Nanobody edits against a Clostridium Rho termination factor-like N-terminal domain-containing protein

Target sequence, possibly a single domain of the protein: MFKLKKLNVIRIVETKEEKAVLESQGFEEMGEVKPDYDNMAYNDLKQIAKDKNVEGYFSMKKEDLIAVLKGLESEGK

Starting nanobody, numbered sequentially along the chain: EVQLAESGGGLVEPGGSLRLSCAASGRTSSIAGMGWGRQAPGKQRELVATIWRSGFITYVDSVKGRFTISRDNAKNTVYLQMNSLKPEDTAVYYCNALWRAPGGRIAISWGQGTQVTVSS

This is the structural model for those sequences.
Amino acid sequence: MFKLKKLNVIRIVETKEEKAVLESQGFEEMGEVKPDYDNMAYNDLKQIAKDKNVEGYFSMKKEDLIAVLKGLESEGK
Amino acid sequence: EVQLAESGGGLVEPGGSLRLSCAASGRTSSIAGMGWGRQAPGKQRELVATIWRSGFITYVDSVKGRFTISRDNAKNTVYLQMNSLKPEDTAVYYCNALWRAPGGRIAISWGQGTQVTVSS
């Protein structure tokens, strides 16, 4: 899955061939497609933290869940 | 398990500065991130700043530009430089560590807390 951006337009495609077409049209790859934690509902953030085995996820504030998930994502690369 | 020892709190006037420090011991090779949370009277504890092993840093919006987290990997120690302090920053500040425990668990350890009071 590939996420590409041109000006304010974002497109998500599944194949390398589709990616190449968008790049020929002036789109630039935004890197690996990752969850947009800043725009997720609180319950969805808790579910992701639960799936990642984060201790105490259910009592964490929304902003704290976002910070932890972003940080863990930085460690996974 | 990860143990945390923090220091540096105190009483300061608005606009002043404090520097907190926190040293980790125990399973320090398992630490993914270290940082600080705080709990003001009548409020839920919140994360303030975290520095991750990758070098990624997170801050709560209310402290951006005023607080700076840094790390001394040789000492397993993190520091929080708090500048331009406001009464709203008054809280108990807790050092924390997010660390990888057995069984694939991401554990969070917290220190005992140090009081920071910003009062005119």
């Amino acid at each position: 899955m590939f996420k590409l951006k041109k000006l304010n337009v974002i497109r998500i495609v599944e194949t390398k061939e589709e990616k190449a077409v968008l790049e020929s049209q002036g789109f630039e790859e935004m890197g690996e497609v990752k969850p947009d934690y800043d725009n997720m509902a609180y319950n969805d953030l808790k579910q992701i933290a639960k799936d990642k085995n984060v201790e105490g996820y259910f009592s964490m504030k929304k902003e704290d869940l976002i910070a932890v998930l972003k940080g863990l994502e930085s460690e996974g690369k | 398990e990860v143990q945390l020892a923090e220091s540096g709190g105190g009483l300061v006037e608005p606009g002043g500065s404090l520097r907190l420090s926190c040293a980790a011991s125990g399973r320090t090779s398992s630490i993914a991130g270290m940082g600080w949370g705080r709990q003001a009277p009548g409020k839920q504890r919140e994360l303030v700043a975290t520095i991750w092993r990758s070098g990624f840093i997170t801050y709560v919006d209310s402290v951006k530009g005023r607080f700076t987290i840094s790390r001394d990997n040789a000492k397993n120690t993190v520091y929080l430089q708090m500048n331009s302090l406001k009464p709203e920053d008054t809280a108990v500040y807790y050092c924390n560590a997010l660390w990888r425990a057995p069984g694939g668990r991401i554990a969070i350890s917290w220190g005992q807390g140090t009081q920071v009071t910003v009062s005119s």

All structures and binding outcomes here are computed predictions, and none has been measured.

Mutant 1. With the starting nanobody as the baseline, p.Gly103Leu and p.Gly104His add side chains to CDR3. Gly103 only grazes target Asn53, while Gly104 hydrogen-bonds to it through the backbone. The predicted effect is neutral, and the baseline stays. Leu103 and His104 repeat the contacts of the glycines, probably because a backbone bond asks little of the side chain.

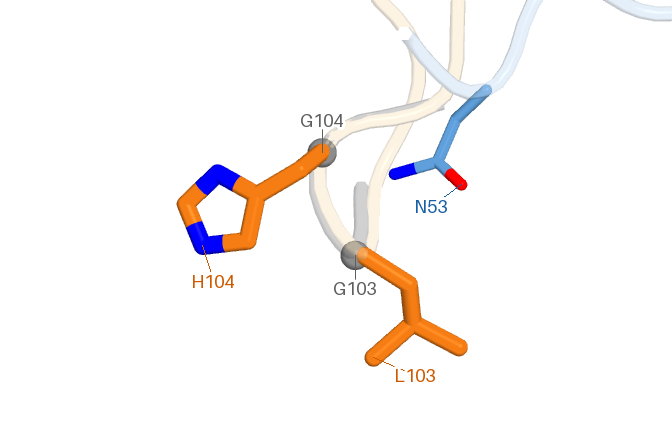
The edits p.Gly103Leu and p.Gly104His beside target Asn53, with old side chains in gray, new ones in orange and target residues in blue. Dashes in these pictures mark polar contacts in a single prediction; some don't hold up in repeat predictions, and the text doesn't count them.

Mutant 2. In CDR2, p.Trp52Leu is paired with p.Arg53His. Trp52 lies against target Val68, Gly71, Leu72 and Glu75, and the backbone of Arg53 hydrogen-bonds to that glutamate. This mutant is expected to be a far weaker binder and is dropped. It cannot be placed reliably on the target, so its contacts are unknown. Leucine plausibly covers too little of the helix face that the broad indole ring occupies, but the two edits are not separated.

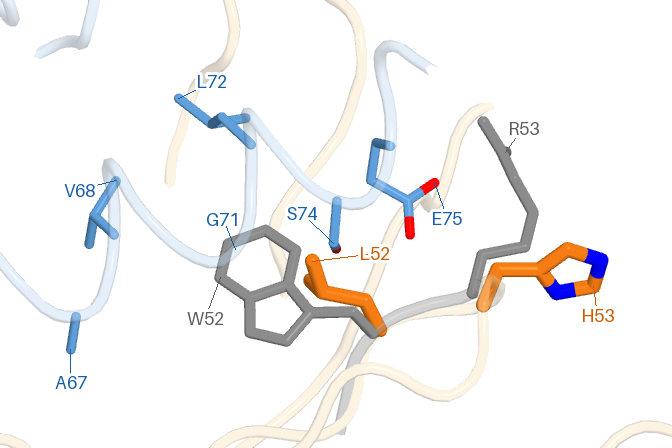
The edits p.Trp52Leu and p.Arg53His laid onto the earlier design's pose, with target Ala67, Val68, Gly71, Leu72, Ser74 and Glu75.

Mutant 3. The edits p.Thr58Tyr in CDR2 and p.Leu98Phe in CDR3 introduce aromatic rings. Thr58 rests on target Ala67, and Leu98 on target Val68. The result is a predicted gain, and both edits enter the baseline. Tyr58 and Phe98 keep the same partners. Larger rings may cover this nonpolar part of the helix more fully, although neither edit can be credited alone.

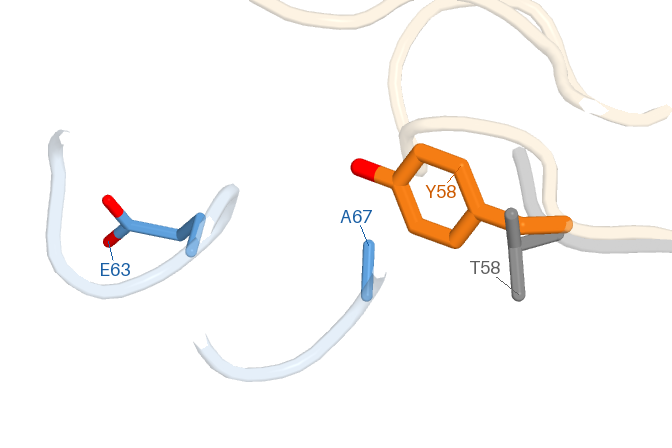
The edit p.Thr58Tyr with target Glu63 and Ala67.

Mutant 4. The edit p.Gly104Phe replaces the CDR3 glycine whose backbone bonds to target Asn53. It is predicted to be harmless but of no benefit, so the baseline keeps glycine. Phe104 makes the same bond and adds no packing, which suggests that the target offers a ring little to lie against here.

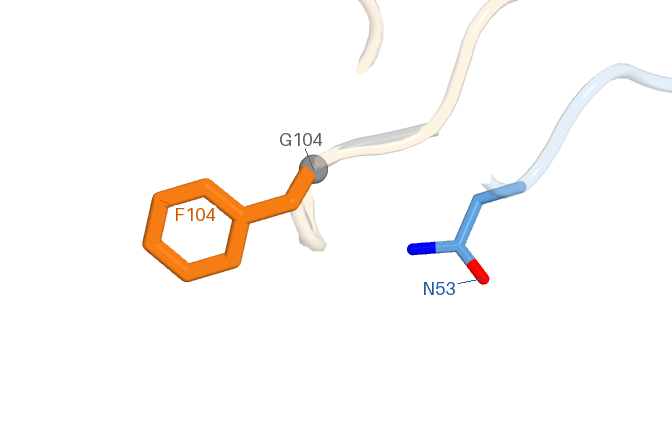
The edit p.Gly104Phe beside target Asn53.

Mutant 5. Here p.Phe56Tyr adds a hydroxyl in CDR2 and p.Ile106Val trims a side chain in CDR3. Phe56 covers target Lys70, Gly71 and Ser74. Ile106 pairs its backbone with those of target Asn53 and Glu55, and its side chain meets target Val54 and Leu72. Predicted binding is essentially unchanged, and neither edit is kept. Tyr56 and Val106 preserve all these contacts, presumably because one remains aromatic and the other branched and hydrophobic.

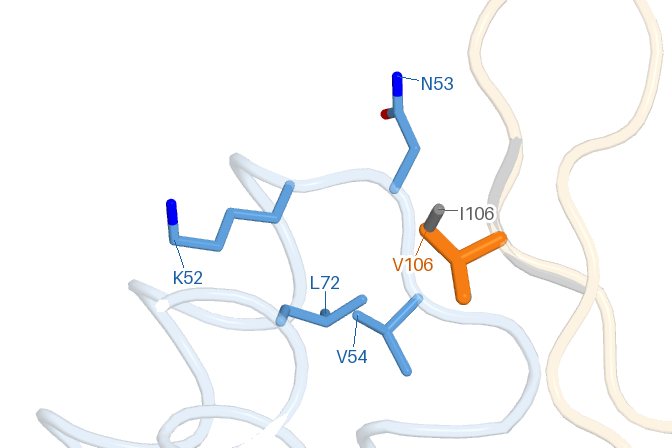
The edit p.Ile106Val among target Lys52, Asn53, Val54 and Leu72.

Mutant 6. The edit p.Tyr58Gly removes the CDR2 side chain that rests on target Ala67. The mutant is expected to bind about as well as the baseline, which retains tyrosine. Gly58 has no lasting contact with the target. The Ala67 contact therefore looks dispensable, casting doubt on tyrosine as the source of the predicted gain in mutant 3.

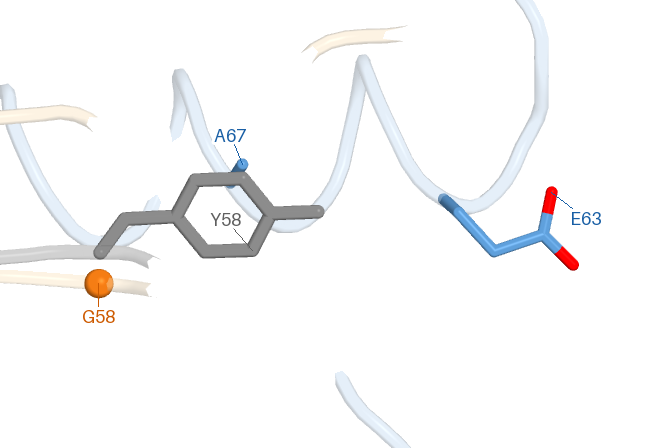
The edit p.Tyr58Gly with target Glu63 and Ala67.

Mutant 7. In CDR1, p.Ala32Tyr enlarges a residue that only brushes target Glu75. The edit is predicted to be helpful and joins Tyr58 and Phe98 in the baseline. Tyr32 lies against Glu75 and Lys77 at the end of the target chain, while binder Trp52 gives up its contact with Glu75. The ring probably spans a gap that alanine cannot, reaching the aliphatic stems of these charged side chains.

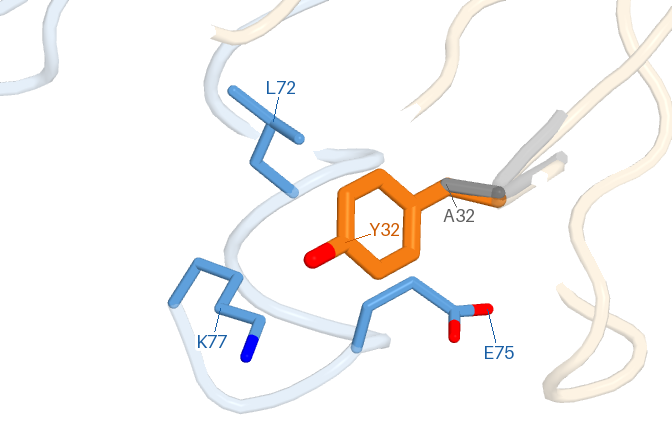
The edit p.Ala32Tyr with target Leu72, Glu75 and Lys77.

Mutant 8. The CDR2 edit p.Tyr58Ala comes with a charge reversal in CDR3, p.Arg105Asp. Tyr58 sits on target Ala67. Arg105, which forms a salt bridge with target Glu55 in the starting design, now only skims that residue and target Asn53. The predicted effect is negative, and the baseline stands. Ala58 scarcely reaches Ala67, and Asp105 settles against Asn53. Since even glycine is tolerated at binder position 58, aspartate is the likelier cause, perhaps through repulsion from Glu55, though it is not tested alone.

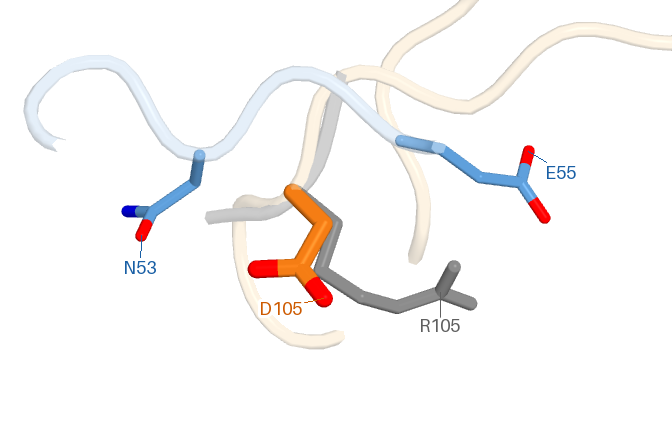
The edit p.Arg105Asp with target Asn53 and Glu55.

Mutant 9. The edit p.Ile108Tyr alters a CDR3 residue whose backbone hydrogen-bonds to target Glu55. A predicted loss follows, so isoleucine stays. Tyr108 lacks the hydrogen bond and makes only glancing contact with target Glu55 and Met60. The bulky ring may fit poorly beside this target loop and draw the binder's backbone out of position.

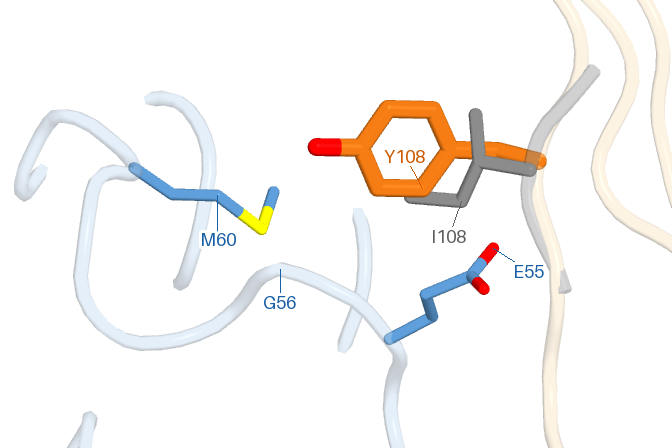
The edit p.Ile108Tyr with target Glu55, Gly56 and Met60.

Mutant 10. The edit p.Tyr58Thr restores the original CDR2 residue, and p.Gly104Asp adds an acid to CDR3. Tyr58 contacts target Ala67, while Gly104 in this baseline lightly touches target Lys52 and Asn53. Neither gain nor loss is predicted, and the pair is not adopted. Thr58 still meets Ala67, the Asp104 backbone bonds to Asn53, and binder Trp52 regains target Glu75. Tyrosine again seems unnecessary at position 58, and position 104 appears to accept a negative charge.

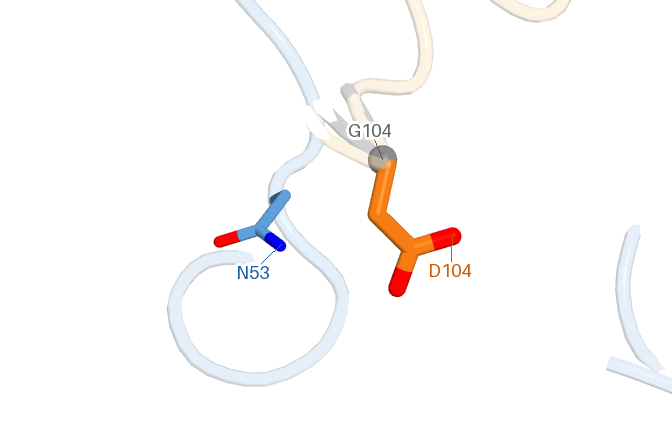
The edit p.Gly104Asp beside target Asn53.

Mutant 11. The edits p.Tyr32Lys in CDR1 and p.Gly104Glu in CDR3 each introduce a charge. Tyr32 leans on target Glu75 and Lys77, and Gly104 grazes target Lys52 and Asn53. The mutant is expected to be a weaker binder and is set aside. Lys32 only brushes target Leu72 and Glu75, the Glu104 backbone bonds to Asn53, and binder Trp52 returns to Glu75. Given the tolerance of position 104 so far, losing the tyrosine's packing is the more probable cause.

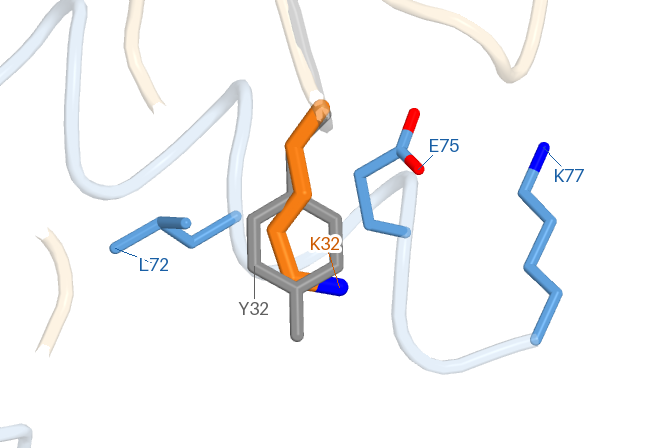
The edit p.Tyr32Lys with target Leu72, Glu75 and Lys77.

Mutant 12. In CDR3, p.Phe98Val shrinks the side chain lying on target Val68. The edit is predicted to be harmless, with no advantage, and the baseline keeps phenylalanine. Val98 leaves Val68 and just reaches target Leu72. Elsewhere, binder Tyr32, Arg105 and Ile108 gain packing against target Leu72, Glu55 and Met60, respectively. These adjustments may compensate for the missing ring. Neither aromatic residue from mutant 3 appears essential by itself, so that predicted gain remains unassigned.

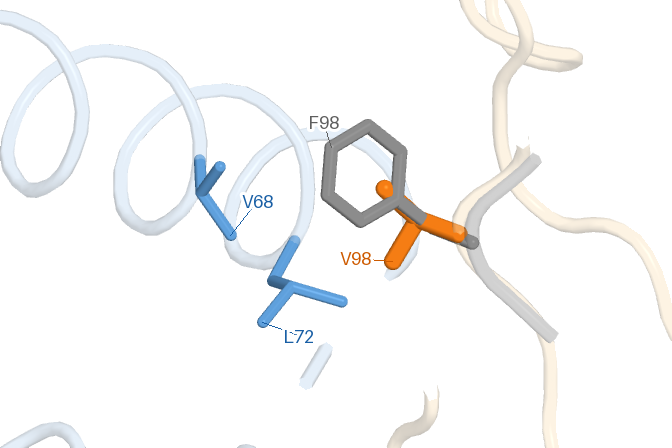
The edit p.Phe98Val with target Val68 and Leu72.

Mutant 13. Now p.Tyr32Lys is made alone, replacing the CDR1 ring that contacts target Glu75 and Lys77. It is predicted to be harmful, and Tyr32 remains. Lys32 lies against Glu75 but not Lys77, and binder Trp52 recovers its Glu75 contact. Lysine forms no salt bridge with the glutamate, offers no flat surface and may be repelled by Lys77. This edit could thus account for the outcome of mutant 11 by itself.

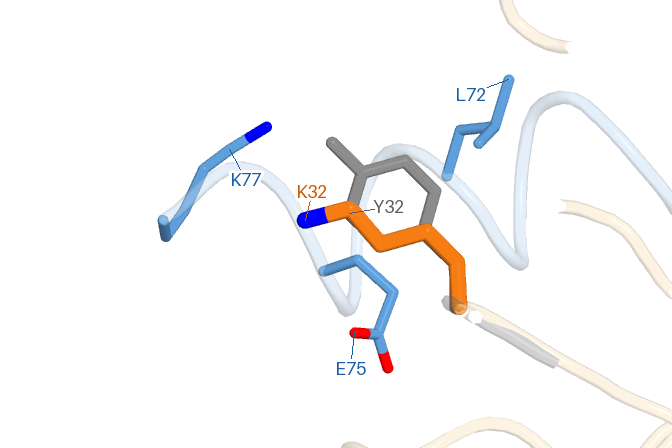
The single edit p.Tyr32Lys with target Leu72, Glu75 and Lys77.

Mutant 14. The edit p.Phe56His puts a smaller, more polar ring in CDR2, where Phe56 spans target Lys70, Gly71 and Ser74. The predicted effect is neutral, leaving the baseline as it is. His56 retains only the Ser74 contact. With tyrosine also tolerated in mutant 5, the exact ring and its reach along the helix seem to matter little.

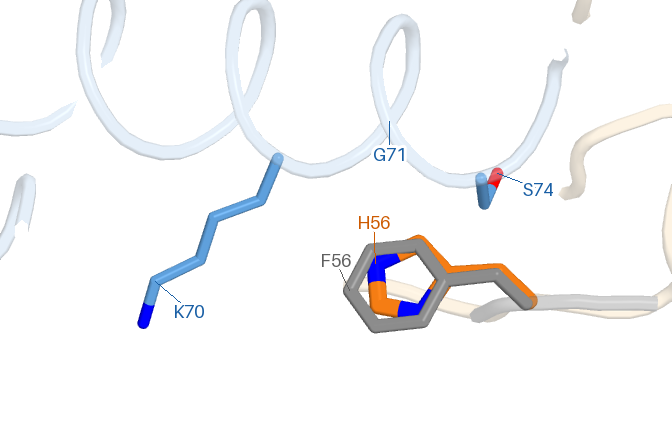
The edit p.Phe56His with target Lys70, Gly71 and Ser74.

Mutant 15. This mutant combines p.Tyr58Met in CDR2 with p.Ala107Val in CDR3. Tyr58 rests on target Ala67, and Ala107 has marginal contact with target Glu55. Together they give a predicted loss and are discarded. Met58 reaches target Lys70 as well as Ala67, Val107 still only grazes Glu55, and binder Ile108 gains packing against target Met60. These contacts do not explain the outcome. Valine might strain the backbone between the hydrogen-bonded binder residues 106 and 108, but an effect of methionine cannot be excluded.

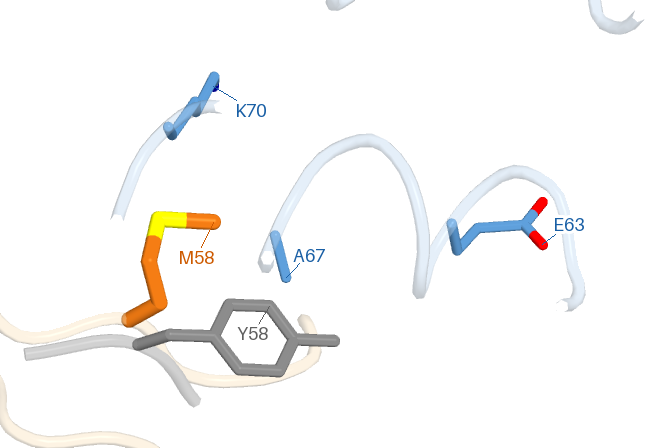
The edit p.Tyr58Met with target Glu63, Ala67 and Lys70.

Mutant 16. The edit p.Pro102Thr replaces a CDR3 proline that has no persistent contact with the target. No real change in binding is expected, and proline is retained. Thr102 also stays clear of the target, suggesting that the interface depends little on this side chain or on the rigidity proline gives the loop.

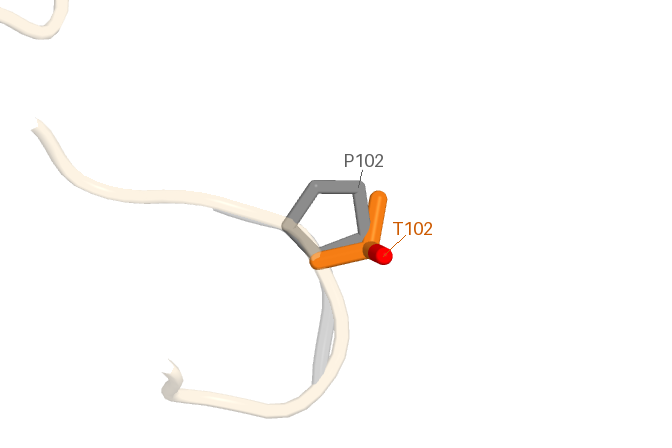
The edit p.Pro102Thr, with no target residue near enough to draw.

Mutant 17. In CDR3, p.Ile108Val shortens the residue whose backbone bonds to target Glu55. Predicted binding stays level, and the baseline is unchanged. Val108 preserves the hydrogen bond. Set beside the tyrosine of mutant 9, this suggests that a compact, beta-branched side chain lets the backbone stay aligned with the target loop.

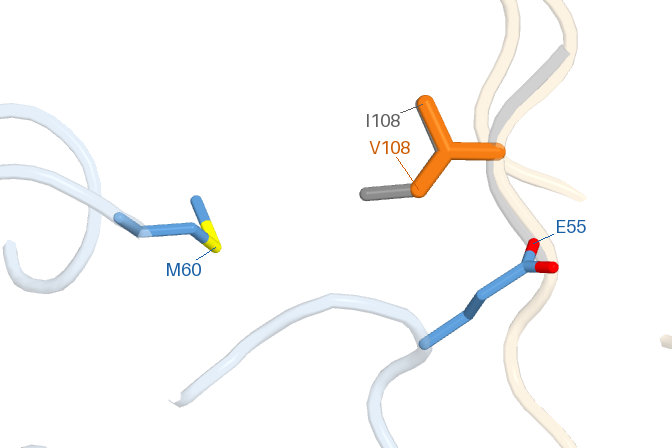
The edit p.Ile108Val with target Glu55 and Met60.

Mutant 18. The CDR2 edit p.Arg53Lys accompanies p.Gly104Asp in CDR3. Arg53 bonds through its backbone to target Glu75, and Gly104 skims target Lys52 and Asn53. The pair is predicted to be neutral and is not carried forward. Lys53 keeps the bond and also lies against Glu75, while the Asp104 backbone bonds to Asn53. Binder Tyr32 gains a hydrogen bond to target Lys77, and binder Trp52 touches Glu75 again. Lysine probably substitutes well because it preserves both charge and backbone bonding. Why the added contacts bring no predicted benefit is unclear.

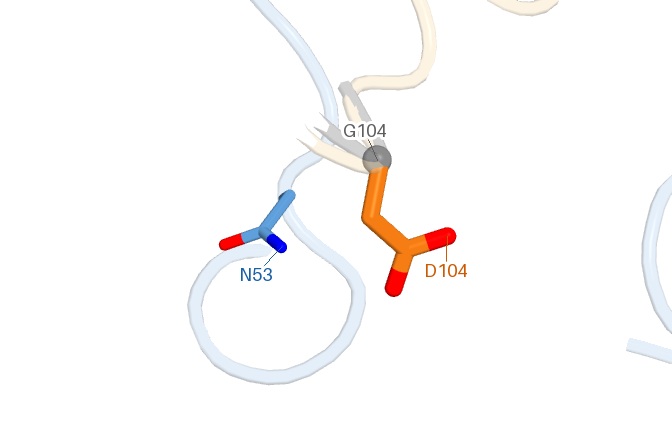
The edit p.Gly104Asp next to target Asn53.

The best design overall is mutant 7, which carries p.Ala32Tyr, p.Thr58Tyr and p.Leu98Phe. It is expected to be a far stronger binder than the starting nanobody, and its interface is modelled with moderate confidence.

Final sequence: EVQLAESGGGLVEPGGSLRLSCAASGRTSSIYGMGWGRQAPGKQRELVATIWRSGFIYYVDSVKGRFTISRDNAKNTVYLQMNSLKPEDTAVYYCNAFWRAPGGRIAISWGQGTQVTVSS

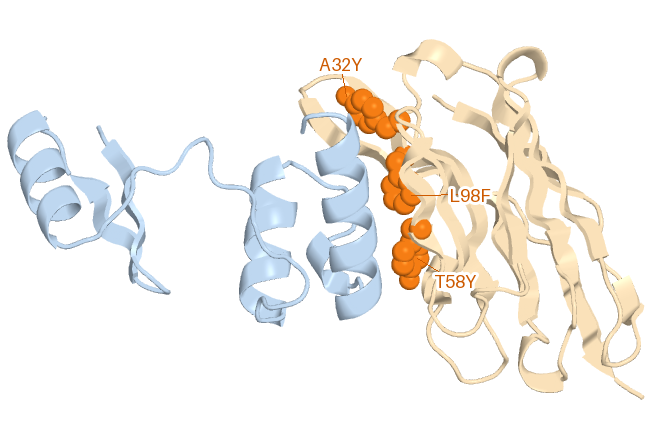
The whole final complex, with the target in pale blue, the binder in pale orange and the side chains that differ from the start as orange spheres.

The predictions favor a binder that covers the target's helical surface from Asp64 to Glu75 and pairs with its loop from Asn53 to Glu55. The clearest side-chain preference is at binder position 32, where tyrosine reaches target Glu75 and Lys77 and is favored over alanine and lysine. Binder Trp52, over target Gly71 and Leu72, is best kept together with arginine or lysine at position 53, although their separate contributions are unknown. Along the loop, binder positions 106 and 108 supply backbone hydrogen bonds, and either isoleucine or valine suits each.

Other modelled contacts are never edited, so their importance is untested. Binder Ser54 hydrogen-bonds to target Ser74 and Glu75. In the binder's framework, Gln44 bonds to the backbone of target Ser59, Glu46 forms a salt bridge with target Lys61, and Leu47 meets target Asp64 through both packing and a backbone bond.

The predictions allow more freedom elsewhere in the binder. Position 56 accepts phenylalanine, tyrosine or histidine, and positions 102 to 104 take varied side chains without benefit. Tyr58 and Phe98 are favored as a pair over the starting residues, yet either can be made smaller while the other remains. The single edits to avoid are lysine at 32 and tyrosine at 108. The disfavored pairs are Ala58 with Asp105, Met58 with Val107 and, most strongly, Leu52 with His53.